# An antibody Fv against a FaeA/PapI family regulator

The starting design is an antibody Fv modelled against a FaeA/PapI family transcriptional regulator from Escherichia. All structures and binding effects described here are computed, not measured.

Target: MKKKQILDFIENINAPCRTTDIATHFDMSSYQVRHYLICLEKEGRIIRTPLRRGARTLWMAARGAVMHQKNGFVE

Starting Fv: VH: QVQLVQSGAEVKKPGASVKVSCKASGYTFTSYHMHWVRQAPGQGLEWMGRIYPRSGFTKYAPRLQDRVTMTRDTSTSTVYMELSSLRSEDTAVYYCARDDYFSLDYWGQGTTVTVSS VL: DVVMTQSPLSLPVTLGQPASISCKSSQSLQEVFGLALLNWFQQRPGQSPRRLIYWASIRASGVPDRFSGSGSGTDFTLKISRVEAEDVGVYYCMQTGVNSSTFGQGTRLEIK

Here is the predicted structure of the unmutated complex.
Amino acid sequence: MKKKQILDFIENINAPCRTTDIATHFDMSSYQVRHYLICLEKEGRIIRTPLRRGARTLWMAARGAVMHQKNGFVE
Amino acid sequence: QVQLVQSGAEVKKPGASVKVSCKASGYTFTSYHMHWVRQAPGQGLEWMGRIYPRSGFTKYAPRLQDRVTMTRDTSTSTVYMELSSLRSEDTAVYYCARDDYFSLDYWGQGTTVTVSS
Amino acid sequence: DVVMTQSPLSLPVTLGQPASISCKSSQSLQEVFGLALLNWFQQRPGQSPRRLIYWASIRASGVPDRFSGSGSGTDFTLKISRVEAEDVGVYYCMQTGVNSSTFGQGTRLEIK
């Protein structure tokens, strides 16, 4: 299943990932990949960086409730 | 409370292998990468590699990849590091450390491995 | 591989005075939220390392506010505003990377 494969990739790489990097890895369009990333985000499995002017979105694995209480990065 | 408890000290001869364990408690074991770091006497820290317990995925330091193997047992929440073909320069304290958002937030107590003739 | 270079390697400091430790990388480090994946650890004599700073500038829980981290790109600094006796130990920077993580050589802080 593509969604599970994308999640496994994000978790294994242990680094912030761009949508385009994931798309290149799976030989998929960025549009297709973004669909799965939004689903995973809604499920609480991954999080995205805040949008910044001129910056691309980065994705990374979510760490449950402990992540939400970290000082300086509560998003 | 997060705890990382490592196996006891080891004394080995050159050419042997050693397997150090790190038992995790107080958190969801499968959700965090675990790193291994060693420190030879009087020397600095050397990163050895990391494992992701959910998948078993590993990355090893290039200098050690021929000799190091990291495994885990999710039923006991334990990570293992095995180093083969031991040499005297492998004498060190070996640490496990939990990865939380690309940083090492909790460290084990260390395991001394001594390689001597 | 990313090489991390610390300076100085030995840092004698008068009690109550500031201390500054430099860490330079051989290439720009990965970032999250615009912050480099650069960590600082303290190792007191006979103890396991403990985290001081992560993401270049974020102080870990329980770390006194006299410790601060800064820098981006390839140049990073750990500062102690007023050195106390319990600060004796070795300080390491570490970069976190996709393929490997690497430590600096360590900086031994001593009270002179």
């Amino acid at each position: 299943m593509k969604k599970k494969q994308i999640l496994d990739f994000i978790e294994n790489i242990n680094a912030p990932c761009r949508t385009t990097d994931i798309a290149t890895h799976f030989d998929m369009s960025s549009y297709q990949v973004r669909h799965y990333l939004i689903c995973l985000e809604k499920e609480g499995r991954i999080i995205r960086t805040p949008l910044r002017r001129g910056a691309r979105t980065l994705w990374m694995a979510a760490r449950g409730a402990v992540m939400h209480q970290k000082n300086g990065f509560v998003e | 409370q997060v705890q990382l408890v490592q196996s006891g000290a080891e004394v080995k001869k050159p050419g042997a292998s050693v397997k150090v364990s790190c038992k995790a408690s107080g958190y969801t074991f499968t959700s965090y990468h675990m790193h291994w770091v060693r420190q030879a006497p009087g020397q600095g820290l050397e990163w050895m590699g990391r494992i992701y317990p959910r998948s078993g995925f590993t990355k090893y330091a290039p200098r050690l990849q021929d000799r190091v193997t990291m495994t885990r047992d999710t039923s006991t929440s334990t990570v293992y590091m095995e180093l083969s073909s031991l040499r005297s320069e492998d004498t060190a304290v070996y640490y496990c450390a939990r990865d939380d958002y690309f940083s090492l937030d909790y460290w084990g107590q260390g395991t001394t491995v001594t390689v001597s003739s | 591989d990313v090489v991390m270079t610390q300076s100085p390697l030995s840092l004698p400091v008068t009690l109550g005075q500031p201390a500054s430790i430099s860490c330079k990388s051989s290439q720009s480090l990965q970032e999250v939220f615009g912050l480099a994946l650069l960590n600082w650890f303290q190792q007191r004599p006979g103890q396991s390392p403990r985290r001081l700073i992560y993401w270049a500038s974020i102080r870990a829980s329980g770390v006194p506010d006299r410790f601060s981290g800064s820098g981006s790109g390839t140049d990073f600094t750990l500062k102690i505003s007023r050195v106390e006796a319990e600060d004796v130990g070795v300080y390491y920077c570490m970069q976190t990377g996709v393929n490997s993580s690497t430590f600096g050589q360590g900086t031994r802080l001593e009270i002179k």

Numbering runs sequentially along each chain. Binder residues carry HC (heavy chain) or LC (light chain), and unprefixed residues are the target's.

The first two HC loops lay hydrogen bonds along Glu11, Asn12 and Ile13. The third reaches from Asn14 to Arg63, with aromatic rings against Pro16 and Met60. The LC adds mostly nonpolar contacts, from Ile13 out to Phe73. Each candidate is made from the parent, the best design so far, and its mutations are kept only if it improves on that parent.

## The heavy chain around Asn12 and Asn14

The first candidate, HC D99Q, changes an aspartate that hydrogen-bonds to Asn14 and forms a salt bridge with Arg63. Predicted affinity falls sharply, and no reliable pose emerges. Glutamine is neutral and longer, so it probably loses both the charge pairing and the fit to Asn14.

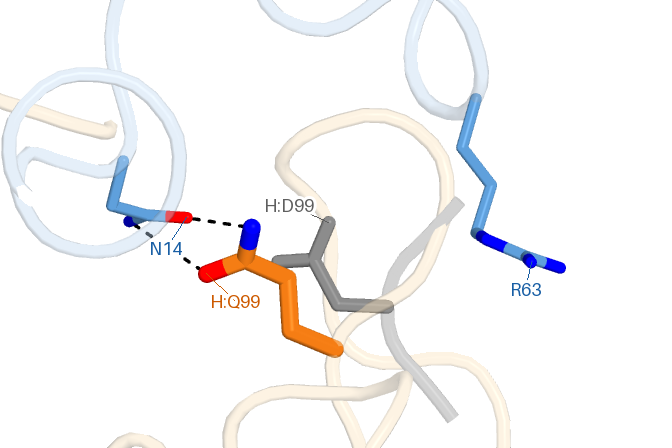
HC D99Q beside Asn14 and Arg63, with the old side chain gray, the new one orange and target residues blue. Each close-up shows one of several predicted models, with close polar atoms joined by dashes; the text goes by what most predictions agree on, which may be fewer bonds.

HC S55H replaces a serine hydrogen-bonded to Asn12. With histidine there, the Fv is expected to bind more loosely. Its placement is uncertain, but a ring may be too bulky to stand in for a small hydroxyl.

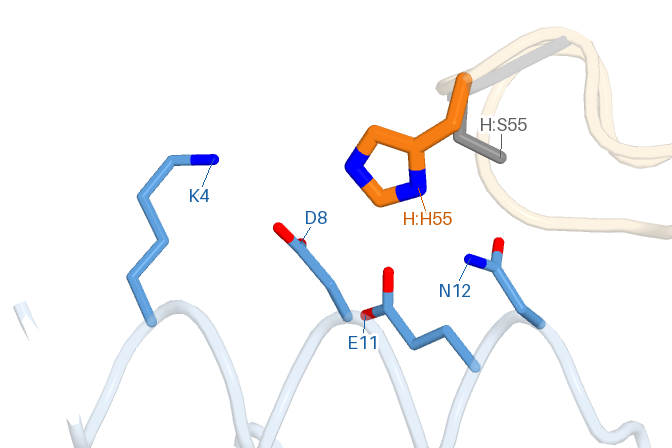
HC S55H overlaid on the parent's pose, near Asp8, Glu11 and Asn12.

Next come HC R50T, HC F57T and LC Y54R. The arginine bonds to the backbone of Asn12 and Ile13, the phenylalanine rests against Asn12, and the framework tyrosine has no stable contact. Modelled binding is much weaker than the parent's, with no convincing pose. Threonine probably cannot reach the backbone as arginine does, though any of the three mutations could contribute.

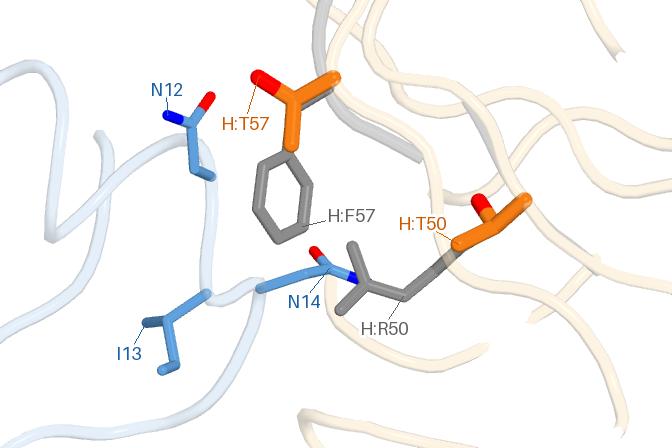
HC R50T and HC F57T overlaid on the parent's pose, by Asn12, Ile13 and Asn14.

HC F57N, HC D99E and HC Y101D alter the ring on Asn12, the aspartate between Asn14 and Arg63, and a tyrosine that lies against Ile47, Met60, Arg63 and Met67 while bonding to the Arg63 backbone. Together they are predicted to disfavor binding strongly. The complex is poorly defined, and losing two aromatic surfaces is one plausible cause.

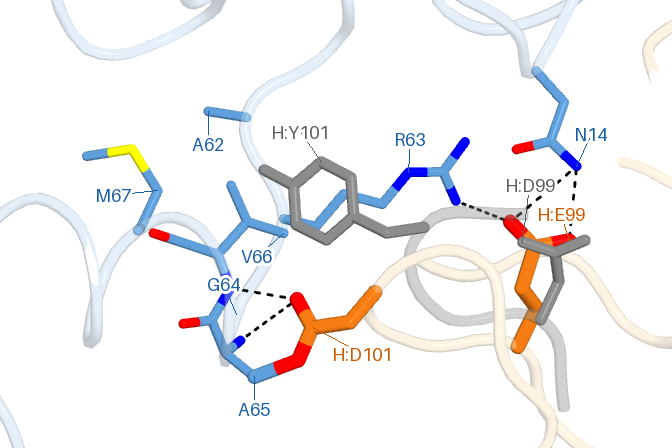
HC Y101D and HC D99E with Asn14 and the stretch from Ala62 to Met67.

HC H33Y replaces a histidine that bonds to the Glu11 backbone and touches Asn12 and Asn14. In the prediction it seems highly unfavorable, leaving no dependable pose. The longer tyrosine likely cannot reproduce that hydrogen bond in the same space.

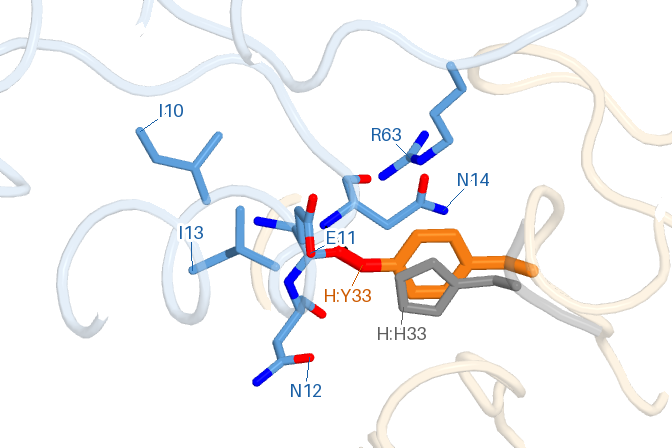
HC H33Y with Ile10 through Asn14, and Arg63.

HC R50F, HC Y52R and HC F102L change the backbone-binding arginine, a tyrosine that packs and bonds with Glu11, and a phenylalanine covering Asn14, Ala15, Pro16 and Met60. Computed affinity drops steeply, and the Fv cannot be placed with confidence. Phenylalanine cannot donate arginine's hydrogen bonds and leucine offers less surface than a ring, but the individual costs are unresolved.

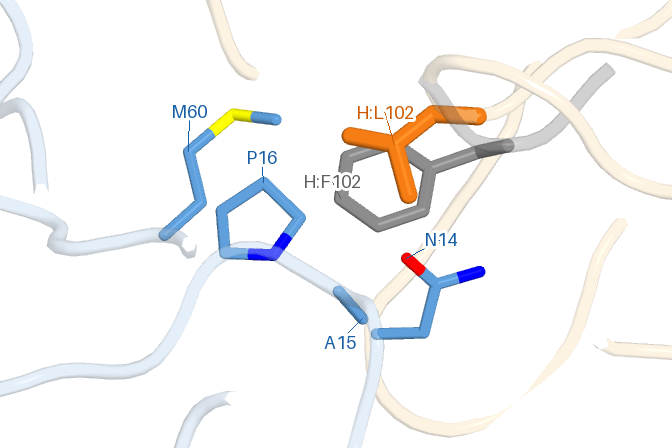
HC F102L with Asn14, Ala15, Pro16 and Met60.

## The flanks by Arg63 and Asn12

HC Y32F takes the hydroxyl off a tyrosine leaning on Arg63. The Fv is predicted to bind about as before, so the parent stays. The ring still meets Arg63, suggesting the hydroxyl is dispensable, and LC Ile58 picks up Asn71.

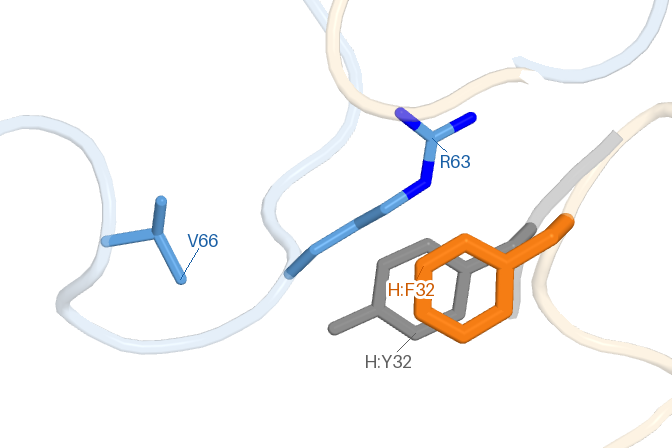
HC Y32F with Arg63 and Val66.

HC D100E lengthens an aspartate that only grazes Arg63. Modelled binding is about as strong as the parent's, and the mutation is not kept. Glutamate also just brushes Arg63, presumably too lightly to matter, while HC Tyr32 loses its contact there.

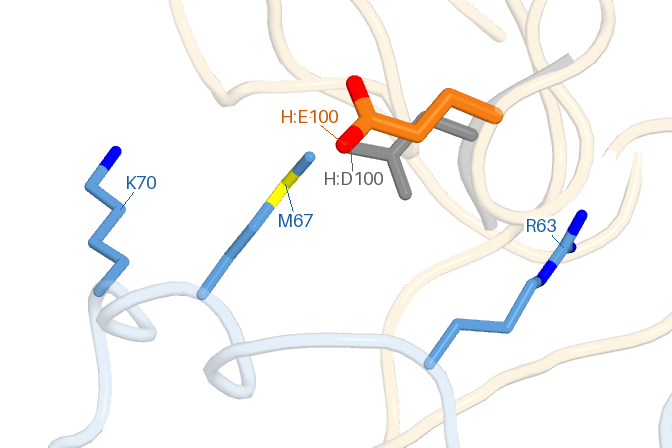
HC D100E with Arg63, Met67 and Lys70.

HC S55F returns to the serine bonded to Asn12. On its own, it is computed to disfavor binding heavily, with no settled pose. As with histidine, bulk is a likely problem, and phenylalanine also lacks any hydrogen-bonding group.

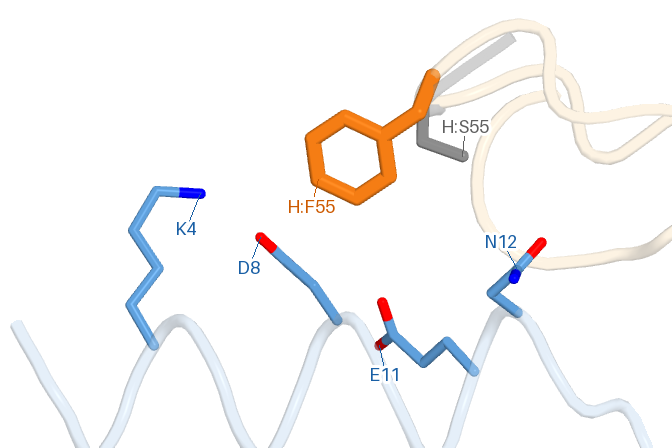
HC S55F with Lys4, Asp8, Glu11 and Asn12.

## The light chain and the third heavy loop

HC F57Y, LC I58L and LC V98P change the ring on Asn12, an isoleucine skimming Asn71 and a valine against Ile13. The combination seems favorable to predicted binding and becomes the parent. HC Tyr57 stays on Asn12, LC Leu58 meets Phe73, and LC Pro98 covers Ala15 as well as Ile13, although LC Phe33 leaves Met60. Broader nonpolar packing may explain the gain, which cannot be assigned to one mutation.

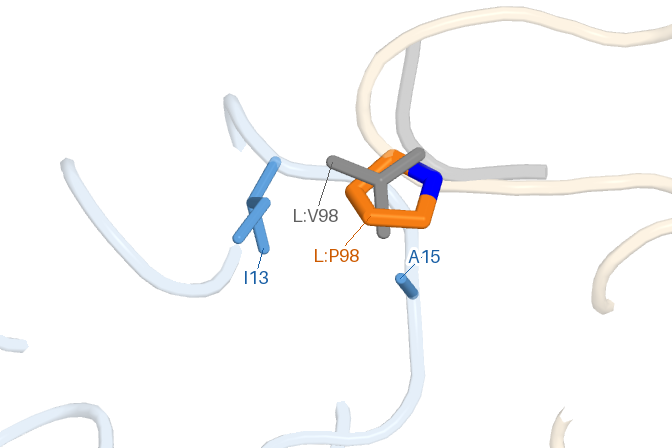
LC V98P with Ile13 and Ala15.

On this parent, HC H33K, HC S55Y and HC Y101W replace the histidine bonded to Glu11, the serine bonded to Asn12, and the tyrosine now touching Met60, Arg63 and Met67 and bonding to the Ala61 and Arg63 backbone. Expected affinity decreases greatly, and no trustworthy pose remains. Another ring at HC position 55 is suspect, though all three mutations disturb hydrogen bonds.

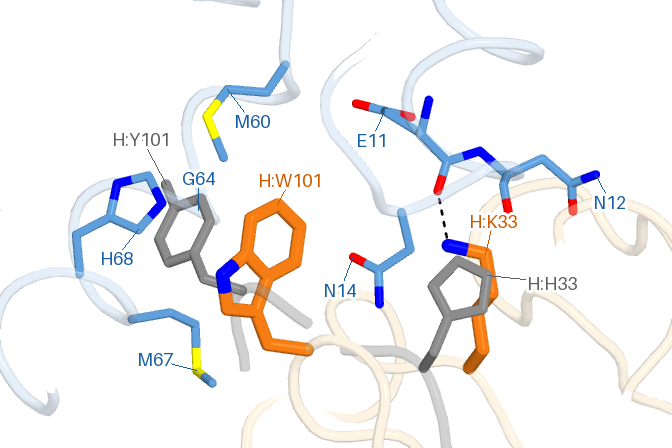
HC Y101W and HC H33K with Glu11, Asn12, Asn14, Met60 and Met67.

HC Y101Q, LC Q30L and LC P98V change that same tyrosine, a glutamine bonded to the Pro16 backbone, and the proline on Ile13 and Ala15. With all three, the Fv is predicted to bind more loosely. In a shifted pose, HC Gln101 bonds to the Ala61 backbone and touches Arg63 and Val66. LC Leu30 loses the hydrogen bond and LC Val98 keeps only Ala15. New LC contacts with Gln69 and Phe73 apparently do not compensate.

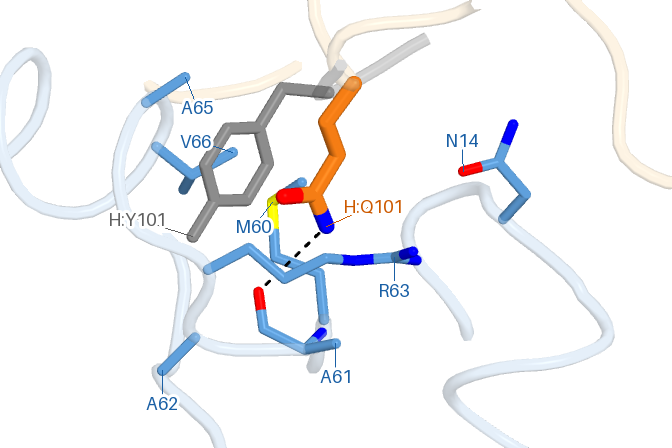
HC Y101Q with Asn14, Met60, Ala61, Arg63 and Val66.

HC Y101F, LC G34Y and LC R59P alter the tyrosine again, a glycine barely reaching Arg52, and an arginine without a lasting contact. Computed binding is weaker than the parent's. LC Tyr34 packs against Arg52 and bonds to its backbone, LC Pro59 has no steady partner, and HC Phe101 merely grazes Arg63. Losing the hydrogen bonds at HC position 101 may outweigh the new contact.

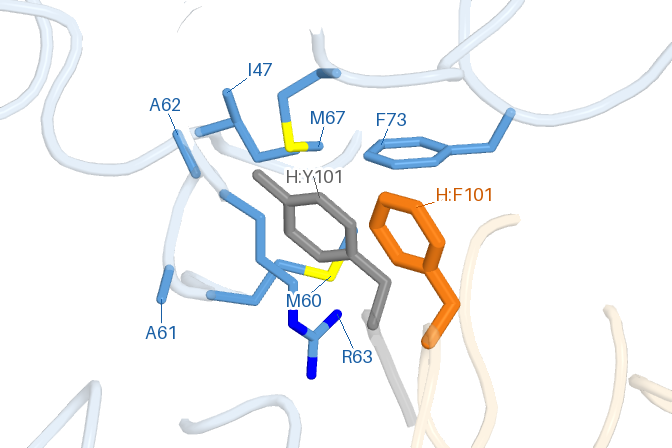
HC Y101F with Met60, Ala61, Arg63 and Met67.

HC H35A trims a histidine that scarcely touches Asn14. Alone, it appears neutral in the prediction and is not kept. Alanine makes no stable contact, and the pose moves: HC Tyr101 gains packing on Asn14 and Ala61 but loses its Arg63 hydrogen bond, HC Tyr52 meets Asn12, and LC Pro98 leaves Ile13. Such exchanges may roughly cancel.

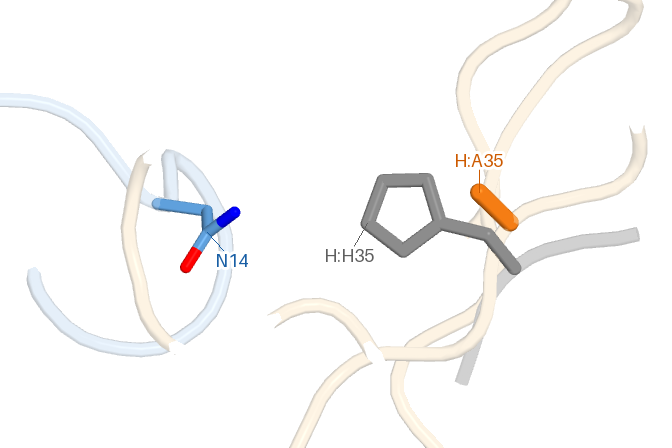
HC H35A beside Asn14.

HC Y101Q now comes alone, replacing the tyrosine that packs on Met60, Arg63 and Met67 and bonds to the Ala61 and Arg63 backbone. It seems to favor modelled binding, and this candidate becomes the parent. Glutamine keeps the Ala61 bond and lies against Arg63 and Val66. The pose shifts, bringing LC Phe33 and LC Trp55 onto Val66, though HC Arg54 ends up near the like-charged Arg63. A slimmer side chain that still bonds to backbone may let the LC settle closer. The earlier loss with this mutation therefore points to LC Q30L, LC P98V or both.

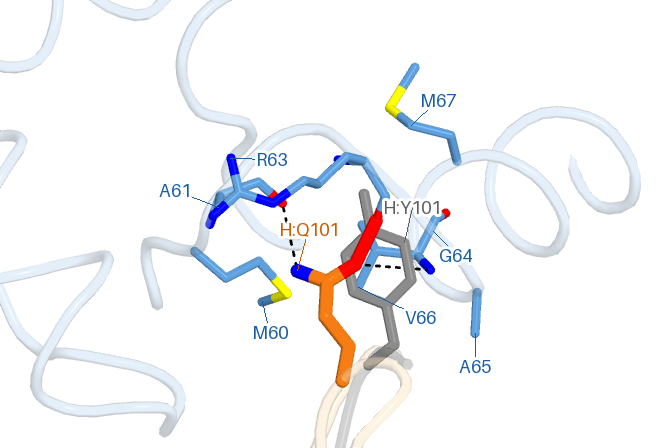
HC Y101Q with Met60, Ala61 and Arg63 through Met67.

## The rings facing Glu11, Pro16 and Phe73

HC Y52K replaces a tyrosine that packs against Glu11 and now hydrogen-bonds to both Glu11 and Arg63. Predicted affinity plunges, with no credible pose. Lysine could in principle pair with Glu11, but it lacks the ring and probably adds unwelcome charge near Arg63.

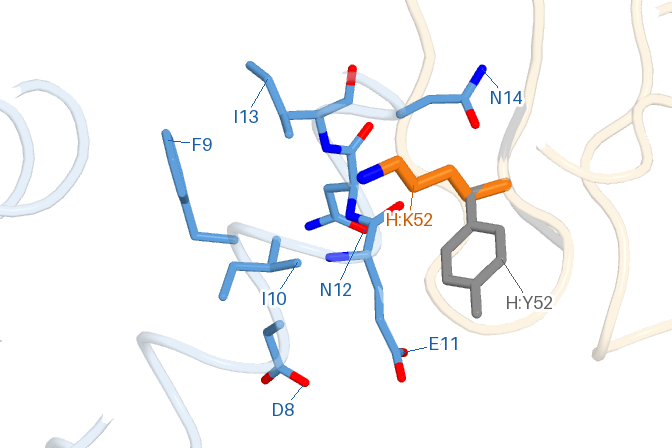
HC Y52K overlaid on the parent's pose, with Asp8 through Asn14.

HC F102W enlarges the ring over Asn14, Ala15, Pro16 and Met60. With tryptophan, the Fv is expected to bind far more loosely. The indole keeps those contacts and adds Val66 and a bond to the Asn14 backbone, but HC Gln101 loses both Ala61 and Val66. The larger ring seems to gain its contacts at its neighbor's expense.

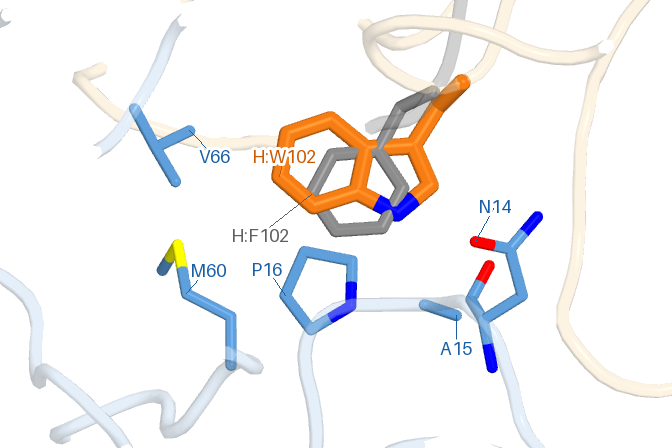
HC F102W with Asn14, Ala15, Pro16, Met60 and Val66.

HC Y52E, HC D100L and LC F33Y change the tyrosine bridging Glu11 and Arg63, an aspartate now touching Gly64 and bonding to the Ala65 backbone, and a phenylalanine among Thr49, Val66, Gln69, Lys70 and Phe73. Modelled binding is far weaker than the parent's, and the pose is unresolved. Glutamate loses the ring, as lysine did, and may repel Glu11, but the other mutations could also cost.

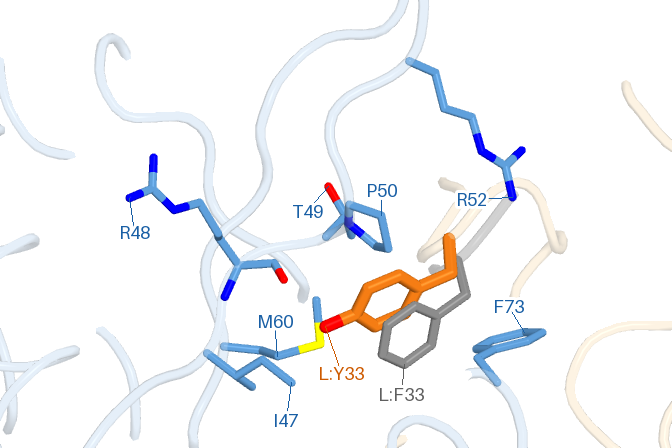
LC F33Y overlaid on the parent's pose, near Thr49, Pro50, Met60 and Phe73.

## The whole interface

The best design carries HC F57Y, HC Y101Q, LC I58L and LC V98P. It is predicted to bind far better than the starting Fv, with moderate confidence in the modelled interface.

Final Fv: VH: QVQLVQSGAEVKKPGASVKVSCKASGYTFTSYHMHWVRQAPGQGLEWMGRIYPRSGYTKYAPRLQDRVTMTRDTSTSTVYMELSSLRSEDTAVYYCARDDQFSLDYWGQGTTVTVSS VL: DVVMTQSPLSLPVTLGQPASISCKSSQSLQEVFGLALLNWFQQRPGQSPRRLIYWASLRASGVPDRFSGSGSGTDFTLKISRVEAEDVGVYYCMQTGPNSSTFGQGTRLEIK

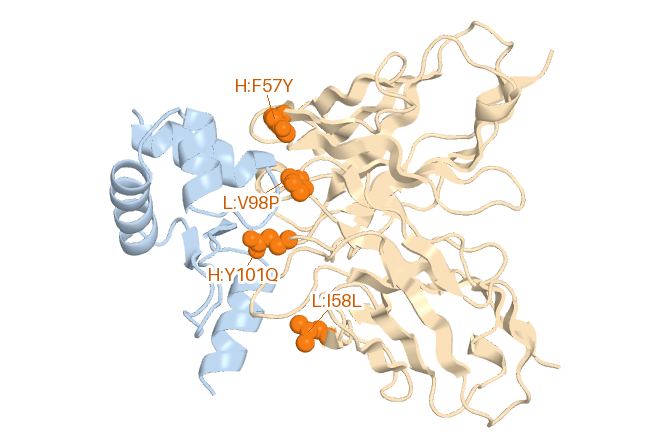
The final complex, with the target pale blue, the binder pale orange and side chains that differ from the start as orange spheres.

The predictions favor closely fitted polar partners for Glu11 through Asn14: HC His33 and HC Arg50 for the backbone, and HC Tyr52, a small HC Ser55 and a short, acidic HC Asp99 for the side chains. Pro16 and Met60 suit a ring the size of HC Phe102, while the Ala61 backbone suits a slim hydrogen-bonding residue such as HC Gln101. The favored LC pairs a backbone bond from LC Gln30 with nonpolar packing from LC Phe33, LC Trp55, LC Leu58 and LC Pro98, though none of these is tested alone. The predictions argue against rings at HC position 55, larger rings at HC positions 33 and 102, and charged replacements for HC Tyr52.